Target, a PrcB C-terminal domain-containing protein from Galbibacter (possibly a single domain of it): MFSCTEKKNNSEVIQPVEFSTLSQGDLNGNGDEGIEKSKLIITDKKVFTVLLSKMNTINDEVSPIPMVDFDENIVLAVFDDVKSHGGHSIDITKVTEQEDRFLVQIERLNTGGMLTVITQPYHLVMIPKTTKPIIFKEI

Starting binder, an antibody Fv: VH: EVQLQQSGAELVRPGASVKLSCTASGFIFTEHYIHWVKQRPEQGLEWIGRIDPEDGDTRYAPKFQDKATITADTSSNTAYLQLSSLTSEDTAVYYCTRYDGNGQLFMAYWGQGTTLTVSS VL: DIQMTQTTSSLSASLGDRVTISCRASQDIKNFVNWYQQKPDGTVKLLIYYANLLQSGVPSRFSGSGSGTDYSLTISNLEQEDIATYFCQQDLRYPYTFGGGTKLEIK

Backbone model:
Amino acid sequence: MFSCTEKKNNSEVIQPVEFSTLSQGDLNGNGDEGIEKSKLIITDKKVFTVLLSKMNTINDEVSPIPMVDFDENIVLAVFDDVKSHGGHSIDITKVTEQEDRFLVQIERLNTGGMLTVITQPYHLVMIPKTTKPIIFKEI
Amino acid sequence: EVQLQQSGAELVRPGASVKLSCTASGFIFTEHYIHWVKQRPEQGLEWIGRIDPEDGDTRYAPKFQDKATITADTSSNTAYLQLSSLTSEDTAVYYCTRYDGNGQLFMAYWGQGTTLTVSS
Amino acid sequence: DIQMTQTTSSLSASLGDRVTISCRASQDIKNFVNWYQQKPDGTVKLLIYYANLLQSGVPSRFSGSGSGTDYSLTISNLEQEDIATYFCQQDLRYPYTFGGGTKLEIK
């Protein structure tokens, strides 16, 4: 029998990628910061400065201002929608390097908070600089 | 290279509907908002709205809430602007744009524009 | 809604000149203002974001300034390729709004 089957592989994990949390929590300006639900890749100090200025428009949410060397690193930022109560989070939980890309796993949670406060969950992380495409995947 | 390629000029009659397209290349379509902007000579530039192609979530300027419908097709990397009940006020050039800076903070990438003429 | 006003609708200048285009917001926009160039063929390009940050690939003869409600774009050493209409735009909050534009011509 001449059957020789090779399964078509999707990109396989080469290694986990270490990442550092720069800031994590909620924006508390009732959405007046003007930040949309988004998944951001920041490779430029000027752009990062603008993002932090938006996040800090109403409250000093990110304090002290994190220092990032963009010659060696990039920032990943995730923002959820504005929520009508607490108990929500959005988090980068895993970063893996694959042959042709970085895969960034995002998890949204709602623990059923009873406090009626308007919040916008976010997570900022730093990873080593890469030229591979970065793909976000929600689990 | 990031590109937004818009559909060609349209000539339509009042009362009709039209659907304009904006096909993206050079970036991951589902990770960036697509915005639409209207330009009339005497009115300048007006923001119509935007879509998150990942989940189809939209936001519109109040002026366009009942005029415009923005959609996206992730299989073809194309955003659409549908305009209904056309009048002469809808004669304009329409641009699609993508925010940039690796953070969706400003409209760094613009399509070439689509001219819509509404005429009897 | 935040209104953006460019009171000068057109201006003429000579090659090599320094020109300043003004933009006023109806309320404090906390430097969340961008400047765009639209060439006569309709192509649009971002020049300046966050009031004074130069977009990558834009010549350094372009600069932005201002704060609060008053902002400006300055073009030093004017070149032929600078024939265009210039728009300010606020992105502090939706709906995003644009100034009426200033058409720059070279005499």

The site comprised a helical stretch from Lys46 to Lys54, a strand from Ser38 to Ile41, and nearby loops carrying Glu36, Lys37 and Thr57. At the start, the heavy chain faced Glu36, Lys37, Leu40 and the helix valines, while the light chain lay along the helix as far as Thr57. Binder residues are marked H: or L: and numbered sequentially along each chain; target residues have no prefix. All structures and binding effects here were computed, not measured.

The first step, H:Asp55Tyr, replaced an aspartate that formed a salt bridge with Lys37. With the tyrosine introduced, the predicted verdict for binding was essentially no change, and the starting design remained the running best. The ring rested against Lys37. Contact with the lysine's hydrocarbon stem may have made up for the lost charge pair.

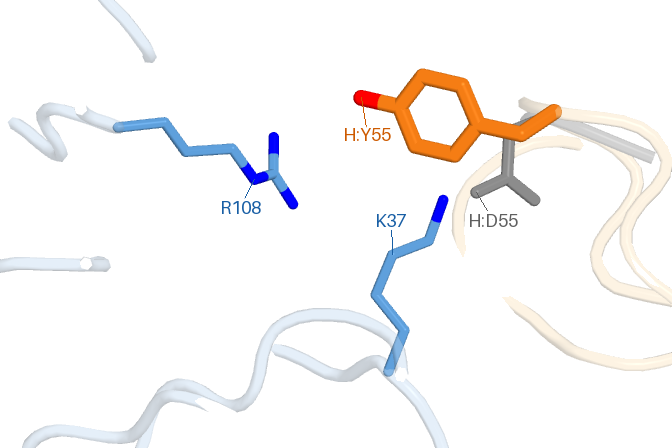
H:Asp55Tyr near Lys37 and Arg108, with the old binder overlaid on the new pose, the old side chain gray, the new one orange and the target blue. Throughout, dashed lines are the polar contacts of just the one model drawn; the discussion ignores those that don't recur across predictions.

L:Leu53Trp enlarged a CDR-L2 leucine that lay against Lys46. Its status was a steep fall in predicted affinity versus the running best, and it was dropped. The model could not place the variant reliably. The indole may have been too bulky for this end of the helix.

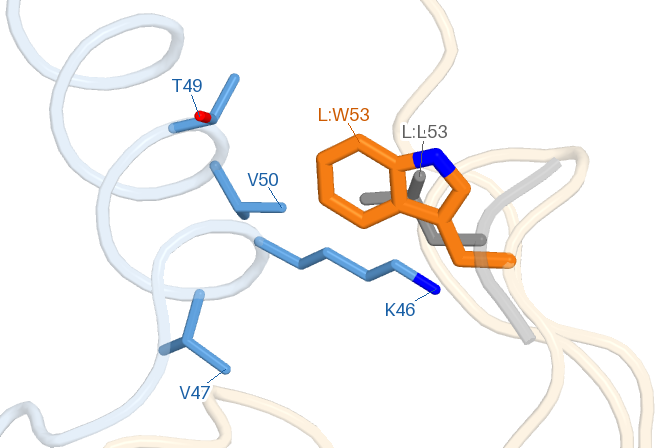
L:Leu53Trp with Lys46, Val47, Thr49 and Val50.

L:Tyr49Pro altered a framework tyrosine that only grazed Val47. Our calculations indicated that it strongly disfavored complex formation, so it was discarded. No dependable binding mode emerged. So small a contact hardly explained the loss; proline, which restricts the backbone and lacks an amide hydrogen, may have distorted the base of CDR-L2.

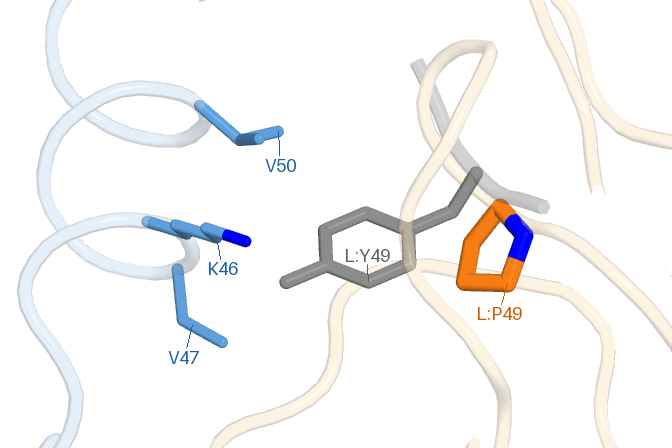
L:Tyr49Pro beside Lys46, Val47 and Val50.

The next step was H:Tyr33Phe + L:Tyr94Asn. H:Tyr33 lay against Glu36 and Lys37 and hydrogen-bonded to the Lys37 backbone, while L:Tyr94 just brushed Glu36. Per the model, the pair probably left affinity about where it was, and it was not kept. H:Phe33 retained only the Glu36 contact, but L:Asn94 hydrogen-bonded to Glu36 and the L:Asp91 backbone gained a hydrogen bond to Lys54. Gains and losses may have cancelled.

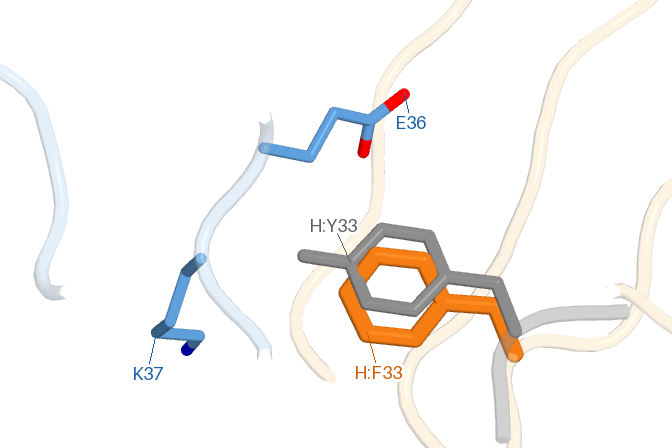
H:Tyr33Phe with Glu36 and Lys37.

H:Asn102Arg + L:Leu53Gln changed a CDR-H3 asparagine that skimmed Leu40 through Thr43, along with the leucine on Lys46. With both introduced, the computed verdict was severe impairment, and the running best stood. The variant's placement was uncertain. A long cation beside a largely nonpolar strand could have been costly, as could a polar replacement for the leucine, but the effects could not be separated.

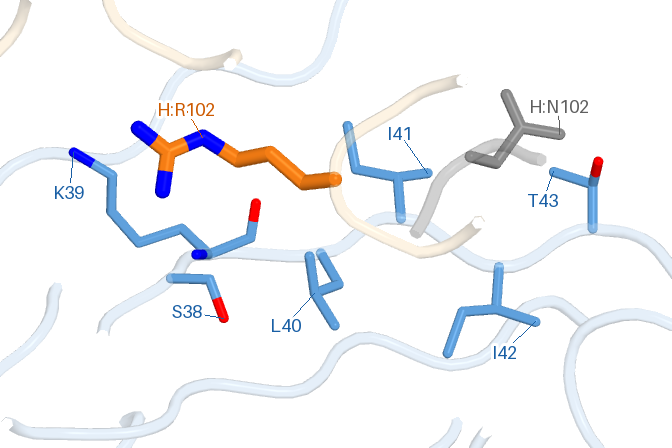
H:Asn102Arg beside Ser38 through Thr43, with the variant overlaid on the earlier design's pose.

H:Asp55Trp + H:Gln104Phe replaced the aspartate paired with Lys37 and a glutamine resting on Leu40. Predicted affinity stayed roughly level with the running best, and the pair was set aside. H:Trp55 lay against Lys37, and H:Phe104 reached Ile35, Leu40, Leu51 and Lys54. H:Asp57 picked up a salt bridge to Lys37, H:Asn102 met Leu40, and the bond from L:Asp91 to Lys54 reappeared. The contacts did not explain why this broader interface brought no benefit.

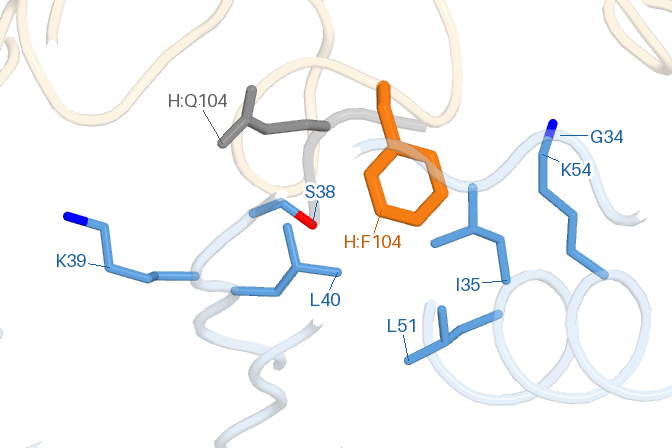
H:Gln104Phe among Ile35, Leu40, Leu51 and Lys54.

H:Gly101Lys + L:Phe32Met + L:Tyr49Arg changed a glycine in slight contact with Ile41, a phenylalanine set against Ser53 and Lys54, and the tyrosine near Val47. Our calculations indicated that the combination heavily disfavored complex formation, and it was rejected. The model settled on no trustworthy arrangement. Removing two rings while adding positive charge near a lysine-bearing helix was a plausible cause, though no single mutation could be blamed.

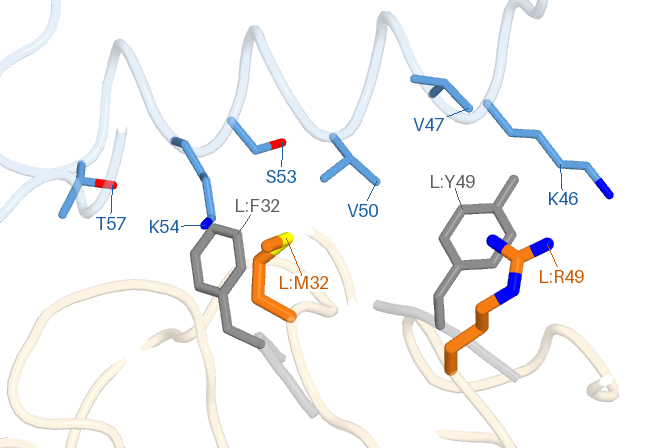
L:Phe32Met + L:Tyr49Arg along Lys46, Val47, Val50, Ser53, Lys54 and Thr57.

L:Phe32Tyr + L:Leu92Ala added a hydroxyl to the ring on Ser53 and Lys54 and shortened the leucine touching Thr57. Per the model, this probably lowered affinity sharply, and it was not carried forward. Again the complex could not be modelled with confidence. The hydroxyl may have lacked room or a partner, or alanine may have left Thr57 uncovered.

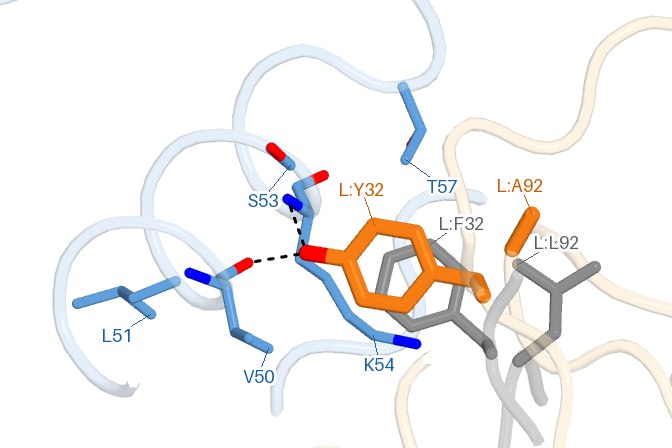
L:Phe32Tyr + L:Leu92Ala with Val50, Leu51, Ser53, Lys54 and Thr57.

L:Tyr94Phe removed the hydroxyl from the CDR-L3 tyrosine at the edge of Glu36. With it introduced, the predicted verdict was improvement, and this variant became the running best. L:Phe94 settled against Glu36 and the L:Asp91 backbone bonded to Lys54, although H:Tyr33 no longer leaned on Lys37, nor H:Leu105 on Val47. The L:Asp91 bond had also appeared in neutral steps, so the ring's closer fit seemed the likelier explanation.

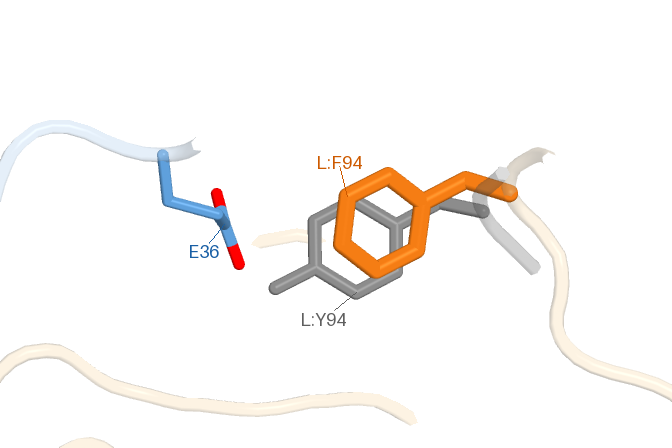
L:Tyr94Phe next to Glu36.

On that background came H:Glu31Ser + H:Asp52Asn + H:Asn102Tyr. H:Glu31 had faint contact with Lys39, Ile134 and Phe136, H:Asp52 formed a salt bridge with Lys37, and H:Asn102 now lay on Ile41. Predicted affinity improved over the running best, and all three were carried forward. The binder shifted, leaving H:Ser31 and H:Asn52 without persistent target contacts and H:Tyr102 against Val50, Leu51 and Lys54. Covering nonpolar helix surface with a ring may have helped, but removing two negative charges could also have contributed.

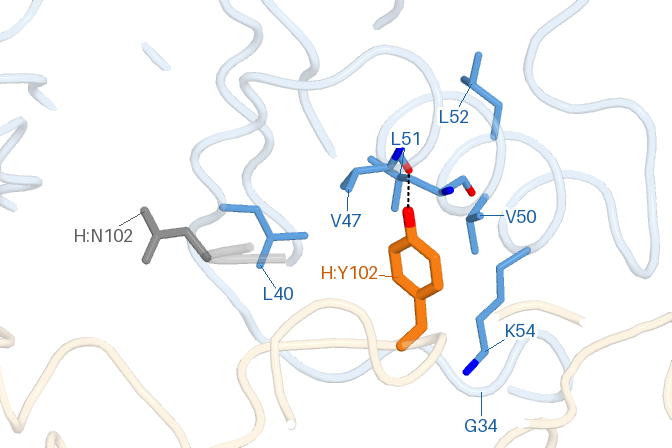
H:Asn102Tyr with Leu40, Val47, Val50, Leu51 and Lys54, the old binder overlaid on the new pose.

H:Tyr99Thr + L:Leu92Pro changed a tyrosine with no lasting target contact and a leucine that by then only skirted Glu33, Gly34 and Lys54. Our calculations indicated that the pair disfavored complex formation, and it was dropped. H:Thr99 stayed clear of the target, L:Pro92 grazed Gly34, and the binder moved. H:Leu105 gained Lys54, but H:Tyr102 lost Leu51, L:Phe32 lost Thr57, and L:Arg93 lost its hydrogen bond to the Asp32 backbone. Either mutation may have reshaped its loop and displaced neighboring residues.

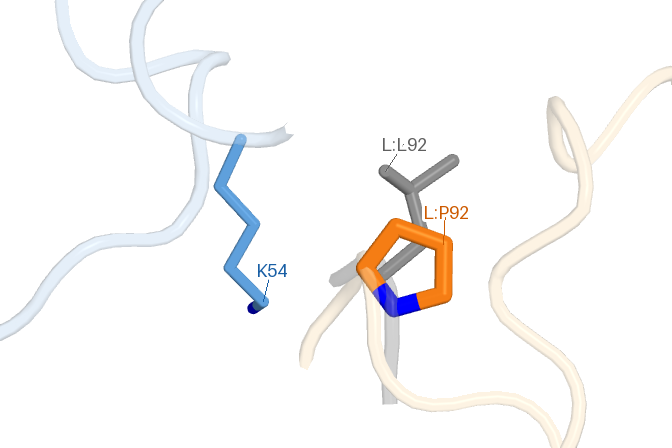
L:Leu92Pro near Lys54.

H:Tyr102Trp enlarged the ring lying on Val50, Leu51 and Lys54. Per the model, it probably made little difference to affinity, so tyrosine was retained. The indole lay against Ile41 instead. This suggested that an aromatic here could use either the helix or the strand to similar effect.

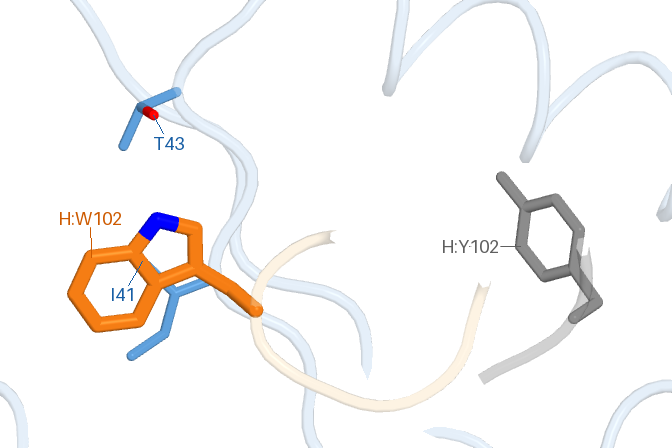
H:Tyr102Trp with Ile41 and Thr43, the old binder overlaid on the new pose.

H:Tyr33Phe was then made alone, at the tyrosine that touched Glu36 and hydrogen-bonded to the Lys37 backbone. With it introduced, the computed verdict was impairment, and the tyrosine stayed. Phenylalanine kept the Glu36 contact but lost the bond, the binder shifted, and H:Tyr102 came off Leu51. The hydroxyl probably served as an anchor. Its earlier removal may have been masked by L:Asn94 or by the different background.

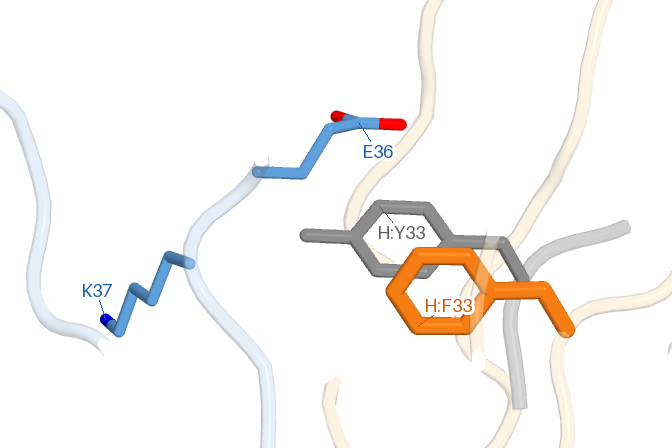
H:Tyr33Phe beside Glu36 and Lys37.

H:Gly103Val + H:Met107Leu changed a glycine that lightly touched Val50 and a methionine with no regular target contact. Predicted affinity rose over the running best, and both were adopted. H:Val103 sat against Val47, while H:Leu107 remained off the target. In the shifted complex, H:Gln104 met Leu40, and H:Tyr102 left Leu51 to lie on Ile41 and form a backbone-to-backbone hydrogen bond with it. L:Arg93 lost its hydrogen bond and salt bridge to Asp32. Valine may have both added nonpolar contact and steadied CDR-H3 against the strand, though an indirect role for H:Leu107 could not be excluded.

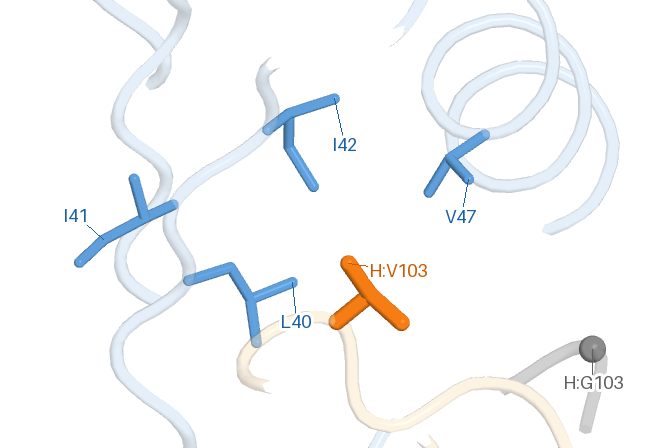
H:Gly103Val with Leu40, Ile41, Ile42 and Val47, the old binder overlaid on the new pose.

L:Tyr49Trp + L:Tyr50Leu replaced two tyrosines that now both lay on Val50, with L:Tyr50 also touching and hydrogen-bonding to Ser53. Our calculations indicated that the pair greatly disfavored complex formation, and it was discarded. L:Trp49 covered Val47 and Val50, but L:Leu50 kept only Val50. H:Val103 lost Val47, H:Leu105 lost Val50, L:Leu92 lost Thr57, and H:Asp57 came close to the like-charged Asp81. The indole may have crowded CDR-H3 off the helix, while leucine could not bond to Ser53.

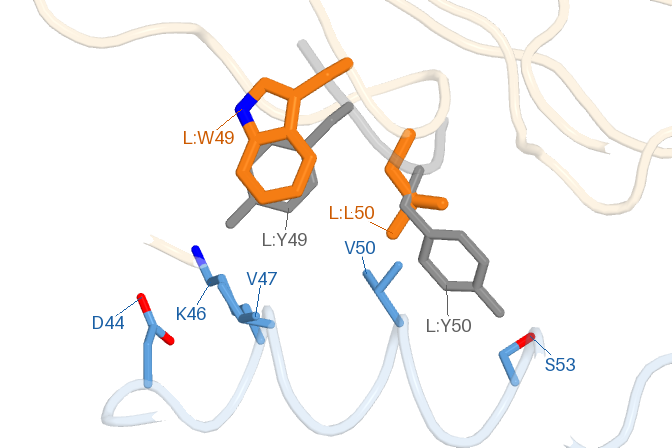
L:Tyr49Trp + L:Tyr50Leu with Asp44, Lys46, Val47, Val50 and Ser53.

The best design overall carried H:Glu31Ser + H:Asp52Asn + H:Asn102Tyr + H:Gly103Val + H:Met107Leu + L:Tyr94Phe. It was predicted to bind far better than the start, with a confidently modelled interface.

Final sequence: VH: EVQLQQSGAELVRPGASVKLSCTASGFIFTSHYIHWVKQRPEQGLEWIGRINPEDGDTRYAPKFQDKATITADTSSNTAYLQLSSLTSEDTAVYYCTRYDGYVQLFLAYWGQGTTLTVSS VL: DIQMTQTTSSLSASLGDRVTISCRASQDIKNFVNWYQQKPDGTVKLLIYYANLLQSGVPSRFSGSGSGTDYSLTISNLEQEDIATYFCQQDLRFPYTFGGGTKLEIK

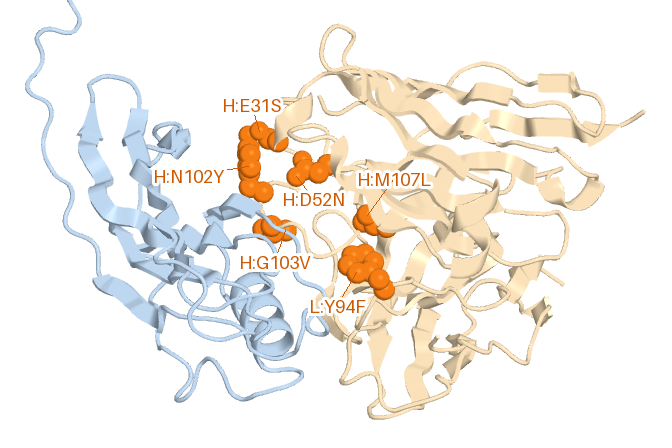
The whole final complex, with the target pale blue, the binder pale orange and the side chains that differ from the start as orange spheres.

The predictions favored a CDR-H3 that spanned strand and helix: an aromatic at H:102 on Ile41, a compact nonpolar residue at H:103 on Val47, and H:Leu105 on Val50 and Leu51, although the gains at H:102 and H:103 came only in combined steps. Single mutations supported tyrosine at H:33 for its bond to the Lys37 backbone, and phenylalanine at L:94 against Glu36. Salt bridges from H:Arg50 to Glu36, H:Glu54 to Lys39 and H:Asp55 to Lys37 completed the final interface, but the last was replaceable by an aromatic in the starting background.

Along the helix and adjoining loop, the predictions favored keeping L:Phe32 on Ser53 and Lys54, L:Tyr49 and L:Tyr50 on Val50, with the latter bonded to Ser53, L:Leu53 on Lys46, and L:Leu92 on Thr57. Every variant that altered one of these was predicted to bind less well, though most carried other mutations too. The clearest things to avoid were proline at L:49, tryptophan at L:53 and loss of the H:Tyr33 hydroxyl; added positive charge at H:101, H:102 or L:49 was suspect but never tested alone.